The target is a putative Fic-family toxin, part of a toxin-antitoxin system from Bacilli.

Target sequence: MFSKAAVLLINLIKKHPFHNANKRTAFLAAYIFLKLNGYSLKMENQEVVGFVVKIATYQGEFDELKEATTDVLKNNSTKIDTKK

Starting minibinder: SKLKELFKKMKENGAEKMEDELKELMLEVATGEIGGFKFSKKEIAEAVAYVFARMYFEDEEEFEEANKELTSYILEKIENGEYEELLEEFLNYN

Predicted structure:
């Protein structure tokens, strides 16, 4: 599920890599997807900016970008607590 | 329309199983503050539409049509403050 979130994020950013509004929308899309799957994505504002810019400017292999993006999402997400 | 097809796919794939998550999302949408960040109504509509269109359409042409129709629908509901109607449509209560 985190790799699916990463693909959603990458695809949206790469569609219009020079549009700042698209980067904001891409991060929001990843947040929404993870929330619908029971995870809360939480990153500081400057971390988000650096993260989405790196995705937009990455020129290497897609599988490497997908893995790195998946790891960032996983490392910054926590399972939403239900009733104890 | 692709919008009608989307809502049908949501019902068929058990969208009611994520009812609590959808309700929490709609509360954030209503405030415009999602995940601790403020977003415009257009940004919210575009992001929500993108996620649902990608979840339910694998074909790129179908995805693009669904994404456009859903973005316009969600933006209209948000602009008019019709958050409960939007939630009801996602849960297929209509």
């Amino acid at each position: 599920m985190f790799s699916k979130a990463a693909v959603l994020l990458i695809n949206l950013i790469k569609k219009h890599p020079f549009h700042n509004a698209n980067k904001r929308t891409a991060f929001l899309a990843a947040y929404i997807f993870l929330k619908l799957n029971g995870y809360s994505l939480k990153m500081e504002n400057q971390e988000v900016v650096g993260f989405v810019v790196k995705i937009a400017t990455y020129q290497g292999e897609f599988d490497e970008l997908k893995e790195a993006t998946t790891d960032v999402l996983k490392n910054n997400s926590t399972k939403i607590d239900t009733k104890k | 329309s692709k919008l009608k097809e989307l809502f049908k796919k949501m019902k068929e794939n058990g969208a009611e199983k994520m009812e609590d998550e959808l309700k929490e999302l709609m509360l954030e949408v209503a405030t415009g503050e999602i995940g601790g960040f403020k977003f415009s109504k257009k940004e919210i509509a575009e992001a929500v539409a993108y996620v649902f269109a990608r979840m339910y359409f694998e074909d790129e042409e179908e995805f693009e049509e669904a994404n456009k129709e859903l973005t316009s629908y969600i933006l209209e509901k948000i602009e008019n403050g019709e958050y409960e109607e939007l939630l009801e449509e996602f849960l297929n209560y209509n």

All structures here are computed, and all effects on binding are predicted from them rather than measured.

With the starting binder as our reference, do serine in place of Leu25, asparagine in place of Ile34 and leucine in place of Phe39 make binding tighter, looser or the same?

Prediction: Far looser. In the reference, these residues touch the target's Arg24, Leu28, Tyr31 and Ile32. The variant cannot be placed reliably on the target. Lost hydrophobic surface is a plausible cause, though no single mutation can be blamed.

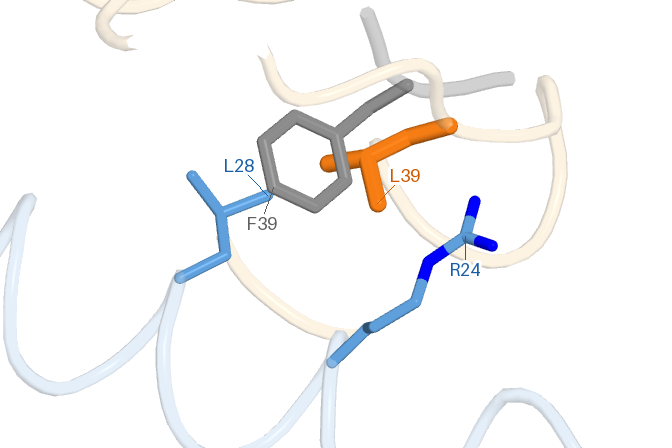
Leucine in place of Phe39 near target Arg24 and Leu28, with the old side chain gray, the new one orange and target residues blue. Only one of the repeated predictions is pictured each time, with dashes for its possible hydrogen bonds; the text follows the consensus of the predictions, so the two can differ.

In what direction, if any, does arginine in place of Lys8 move binding?

Prediction: It stays about where it is. Neither side chain makes a lasting contact with the target from this spot in the binder's first helix.

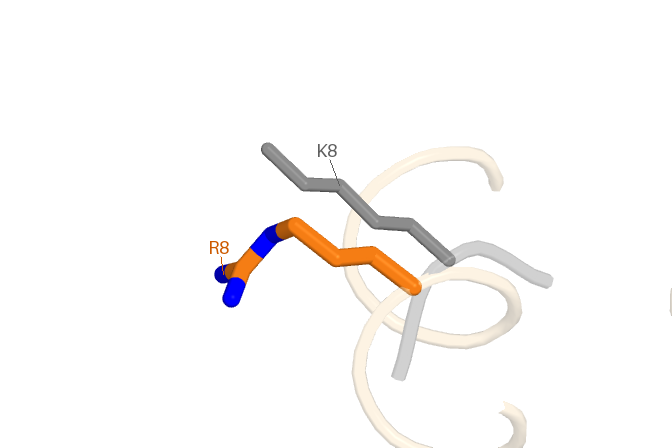
Arginine in place of Lys8, with no target residue near enough to draw.

For the variant with glutamine in place of Glu21, which way does binding change, if at all?

Prediction: No real change. Both residues lie against the target's Leu36 from the binder's second helix, and glutamine also reaches Lys35. The negative charge seems dispensable.

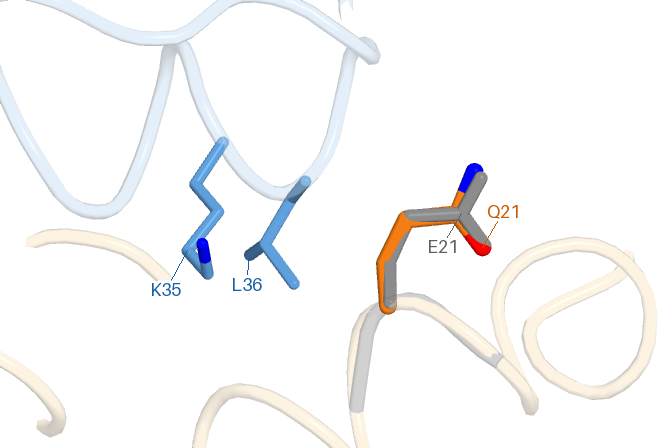
Glutamine in place of Glu21, with target Lys35 and Leu36.

What is your verdict on methionine in place of Ile44: tighter, looser or the same?

Prediction: About the same. Either hydrophobic side chain, here in the binder's third helix, only grazes the target's Leu28. A new contact between binder Phe37 and target Val48 brings no evident benefit.

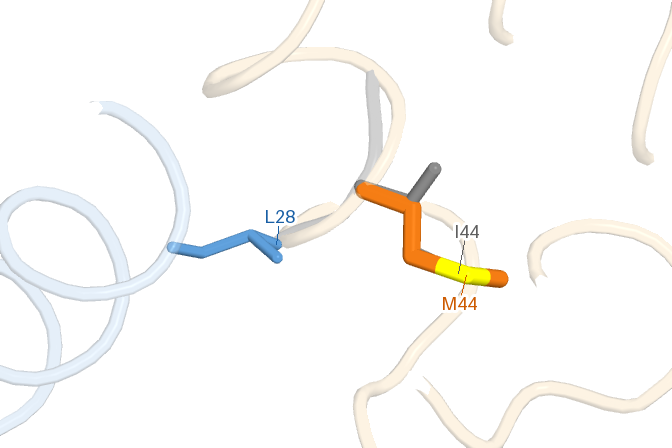
Methionine in place of Ile44, with target Leu28.

Where do asparagine in place of Leu25, arginine in place of Glu46 and leucine in place of Ala47 move binding?

Prediction: Sharply downward. No trustworthy bound arrangement emerges, so we reason from the old contacts. Ala47 fits against the target's Leu28 and Ala29, where leucine may be too bulky, and polar asparagine probably covers target Ile32 less well than Leu25 does. Glu46 only brushes target Thr25.

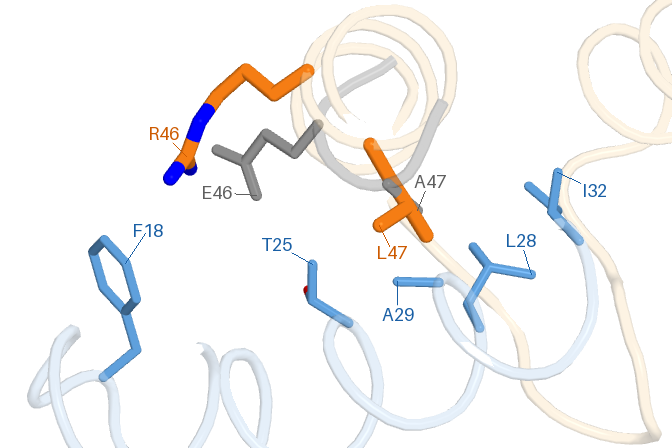
Leucine in place of Ala47 and arginine in place of Glu46, near target Thr25, Leu28 and Ala29.

For phenylalanine in place of both Leu22 and Met55, plus aspartate in place of Phe39, what is the direction of any change?

Prediction: Downward; binding deteriorates greatly. Again the binder's placement is uncertain. Aspartate puts a charge where a ring covered the target's Arg24 and Leu28, while the new rings might crowd target Leu36 and Phe33, the old partners of Leu22 and Met55.

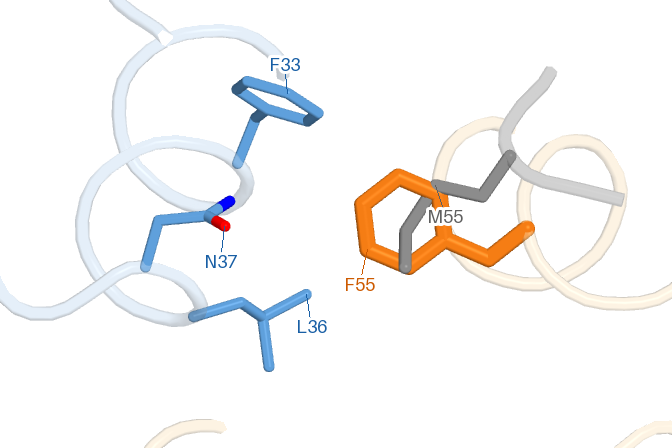
Phenylalanine in place of Met55, with target Phe33, Leu36 and Asn37.

Is binding tighter, looser or the same with valine in place of Leu22, leucine in place of Glu46 and lysine in place of Tyr50?

Prediction: Looser. Tyr50, in the third helix, rests on the target's Leu8 and Leu12 and hydrogen-bonds to the Leu8 backbone. Lysine touches target Leu12 and Thr25 but gives up Leu8. The shorter valine loses target Leu36, and position 46 still only skims Thr25. Elsewhere one salt bridge breaks and another forms, so lost packing seems the likelier cause.

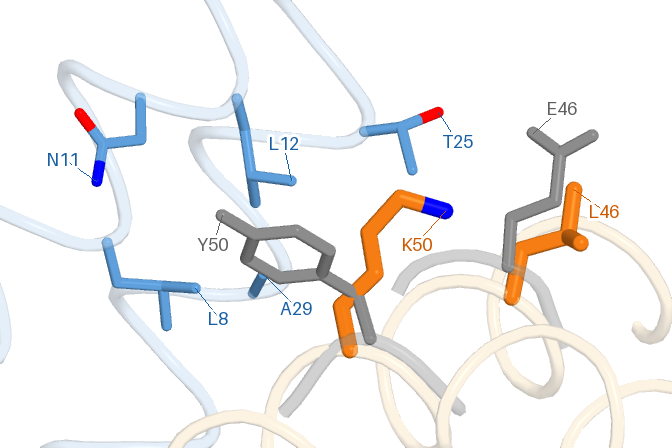
Lysine in place of Tyr50 and leucine in place of Glu46, near target Leu8, Leu12 and Thr25.

Which way, if any, does glutamate in place of Lys38 push binding?

Prediction: Neither way, to speak of. This loop residue hydrogen-bonds to the target's Arg24 through its backbone, and that bond survives the reversal of side-chain charge.

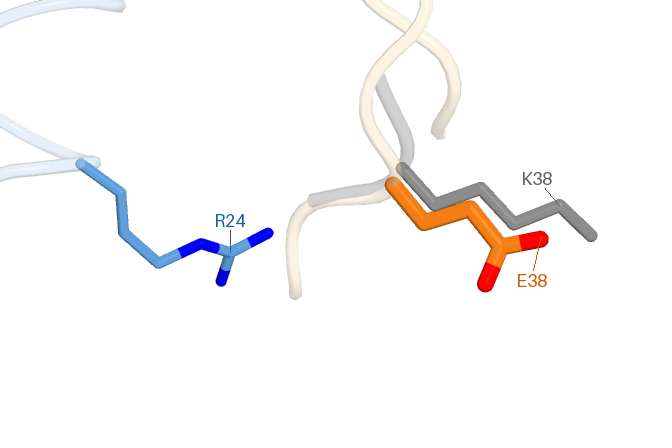
Glutamate in place of Lys38, with target Arg24.

For glutamine in place of Met18, lysine in place of Glu43 and arginine in place of Val48, how does binding respond?

Prediction: It deteriorates greatly. Glu43, in the third helix, forms a salt bridge with the target's Arg24; lysine instead hydrogen-bonds to target Asn22 and may repel the arginine. Gln18 adds a hydrogen bond to the target's Leu36 backbone, and Arg48, like valine, hardly reaches target Ile32. Binder Tyr50 and Arg54 each lose an interaction with target Leu8, so the trouble may be spread out.

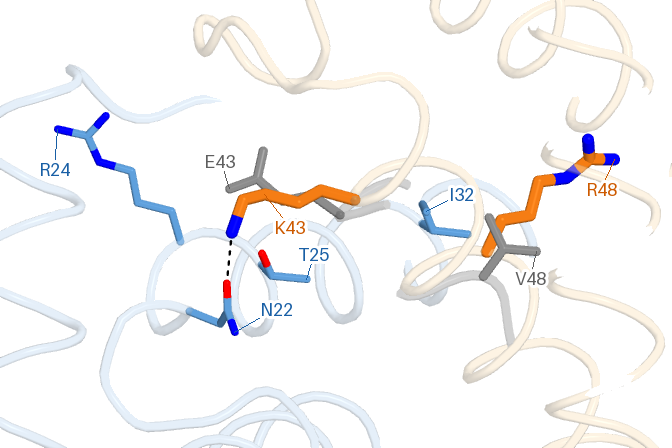
Lysine in place of Glu43 and arginine in place of Val48, near target Asn22, Arg24 and Ile32.

Tighter, looser or the same with tyrosine in place of Arg54?

Prediction: About the same. Tyrosine keeps this third-helix position's contact with the target's Leu8, adds Lys4 and Phe33, and hydrogen-bonds to the Lys4 backbone. Binder Tyr50, however, loses its hydrogen bond to Leu8, which may offset the gains.

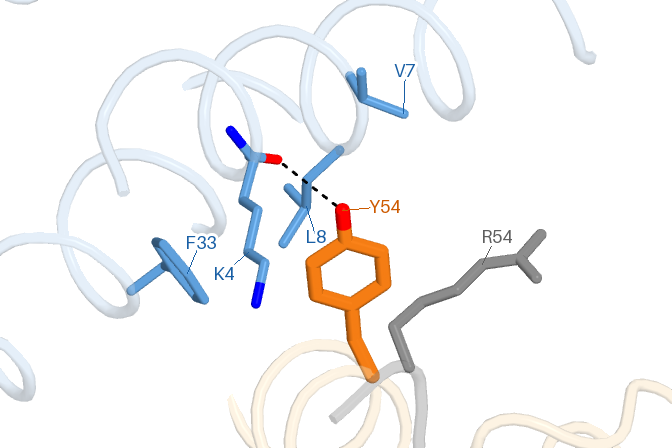
Tyrosine in place of Arg54, with target Lys4, Val7, Leu8 and Phe33.

In what direction do phenylalanine in place of Leu22, leucine in place of Phe39 and lysine in place of Arg54 take binding, if any?

Prediction: Downward. Positions 22 and 54 keep their partners, but Leu39 holds only the target's Leu28 and lets go of Arg24. Binder Glu28 also loses its salt bridge to target Lys35, and Ala47 its contact with target Ala29. These losses may add up.

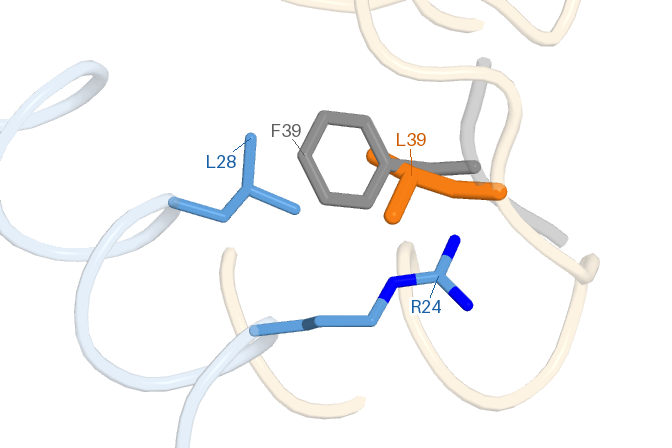
Leucine in place of Phe39, with target Arg24 and Leu28.

For leucine in place of both Met18 and Phe39, plus proline in place of Glu64, what change do you expect?

Prediction: Binding deteriorates greatly. Both leucines keep the old contacts, but proline removes the salt bridge to the target's Lys15 and may distort the binder's fourth helix. The Tyr50 hydrogen bond and Arg54 contact with target Leu8 also disappear. Proline is a natural suspect, though it is not tested alone.

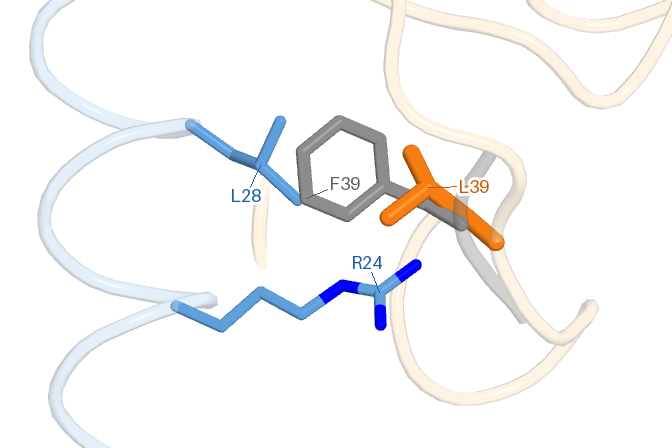
Leucine in place of Phe39, beside target Arg24 and Leu28.

What is the verdict on glutamine in place of Glu43: tighter, looser or the same?

Prediction: About the same. Glutamine gives up the salt bridge to the target's Arg24 and merely brushes Thr25 and Leu28. Other contacts shift, with binder Phe37 now leaning on Arg24, perhaps in compensation. Losing this bridge is therefore unlikely, by itself, to explain the earlier variant containing Lys43.

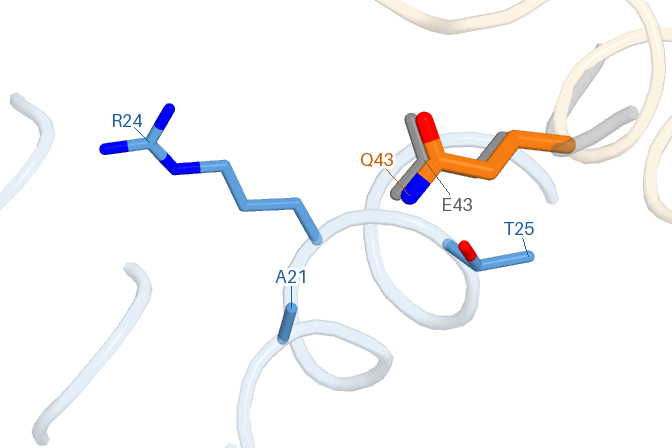
Glutamine in place of Glu43, with target Ala21, Arg24 and Thr25.

Where, if anywhere, does phenylalanine in place of Ile34 move binding?

Prediction: Upward. From the binder's loop, isoleucine touches the target's Leu28 and Tyr31; the larger ring keeps both and extends to Ile32. The backbone of binder Gly35 also gains a hydrogen bond to Tyr31. Fuller coverage of this hydrophobic patch apparently outweighs the contacts that Met18 and Leu22 lose with target Leu36. This variant becomes the reference.

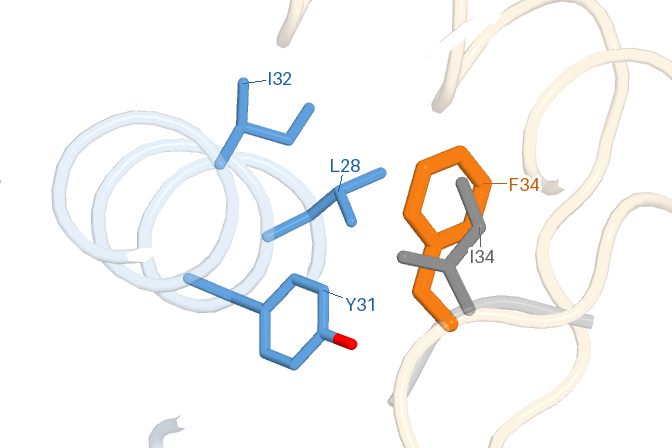
Phenylalanine in place of Ile34, with target Leu28, Tyr31 and Ile32.

For glutamine in place of Glu24, what is the direction of any change?

Prediction: No appreciable change. In the starting design this second-helix glutamate forms a salt bridge with the target's Lys35, but in the reference it scarcely reaches it. Glutamine makes no stable contact, and there seems little to lose.

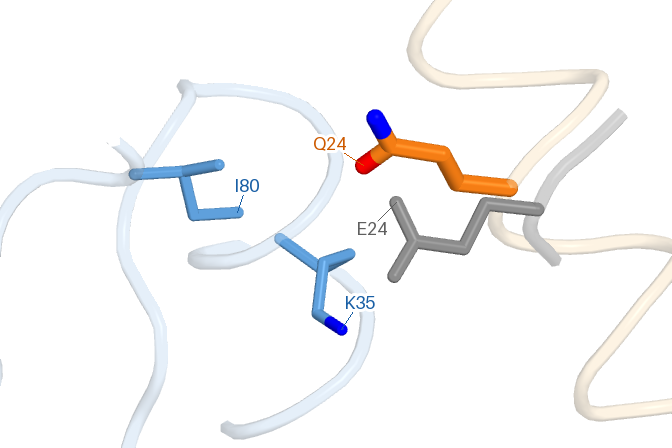
Glutamine in place of Glu24, with target Lys35 and Ile80.

Do valine in place of Ala15, tyrosine in place of Glu46 and valine in place of Ile74 leave binding tighter, looser or the same?

Prediction: Tighter. Where glutamate only grazes the target's Thr25, tyrosine settles against both Thr25 and Leu12. Binder Phe37 gains target Val48 and Tyr50 gains target Ala29, while Glu43 loses its packing against target Arg24. Positions 15 and 74 have no consistent target contact before or after, so tyrosine is the likeliest contributor, although no variant isolates it. All three mutations enter the reference.

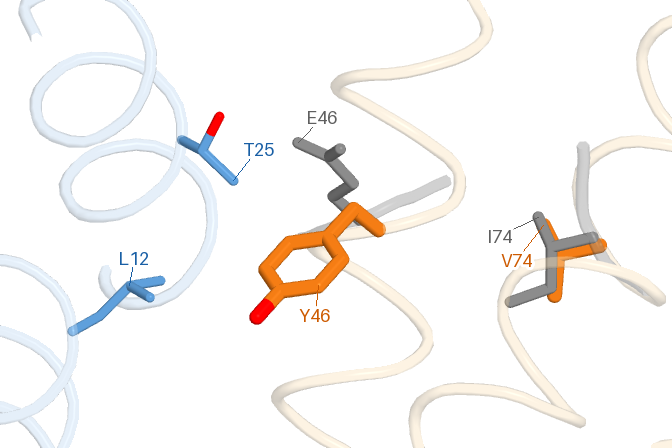
Tyrosine in place of Glu46 and valine in place of Ile74, with target Leu12 and Thr25.

Which way, if any, do methionine in place of Leu25, leucine in place of Phe39 and phenylalanine in place of Tyr50 move binding?

Prediction: Steeply downward. The mutations look conservative, yet they yield no dependable complex. Phenylalanine lacks the hydroxyl that could bond to the target's Leu8 backbone, leucine offers less surface to target Arg24 and Leu28, and flexible methionine may fit target Ile32 less well. We cannot separate these effects.

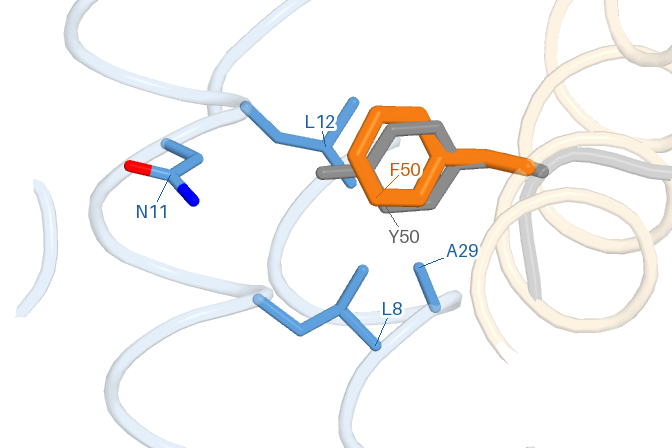
Phenylalanine in place of Tyr50, with target Leu8, Asn11, Leu12 and Ala29.

The best design overall carries Val15, Phe34, Tyr46 and Val74, and is predicted to bind better than the start, through a confidently modelled interface.

Final sequence: SKLKELFKKMKENGVEKMEDELKELMLEVATGEFGGFKFSKKEIAYAVAYVFARMYFEDEEEFEEANKELTSYVLEKIENGEYEELLEEFLNYN

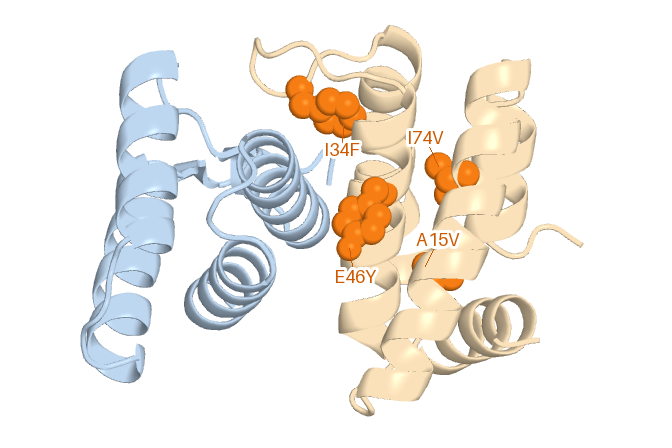
The final complex, with the target pale blue, the binder pale orange and side chains that differ from the start as orange spheres.

So what does this target want? The predictions favor hydrophobic, especially aromatic, coverage of its helices. Binder Phe34 spans target Leu28, Tyr31 and Ile32, flanked by binder Leu25 and Phe39. Binder Tyr46 covers target Leu12 and Thr25, while Tyr50 offers target Leu8 both a ring and a hydrogen bond. Small Ala47 and nonpolar Leu22, Val51, Phe52 and Met55 complete the binder's face. Its Glu28, Glu43 and Glu64 pair with target Lys35, Arg24 and Lys15, though neutral glutamine serves about as well at position 43.

The predictions tolerate charge changes at binder positions 21, 24 and 38. They disfavor combinations that replace Leu25, Phe39 or Tyr50, enlarge Ala47, put positive charges at 43 and 48, or bring proline to 64. Each of those warnings comes from mutations made together, so none is established for one position alone.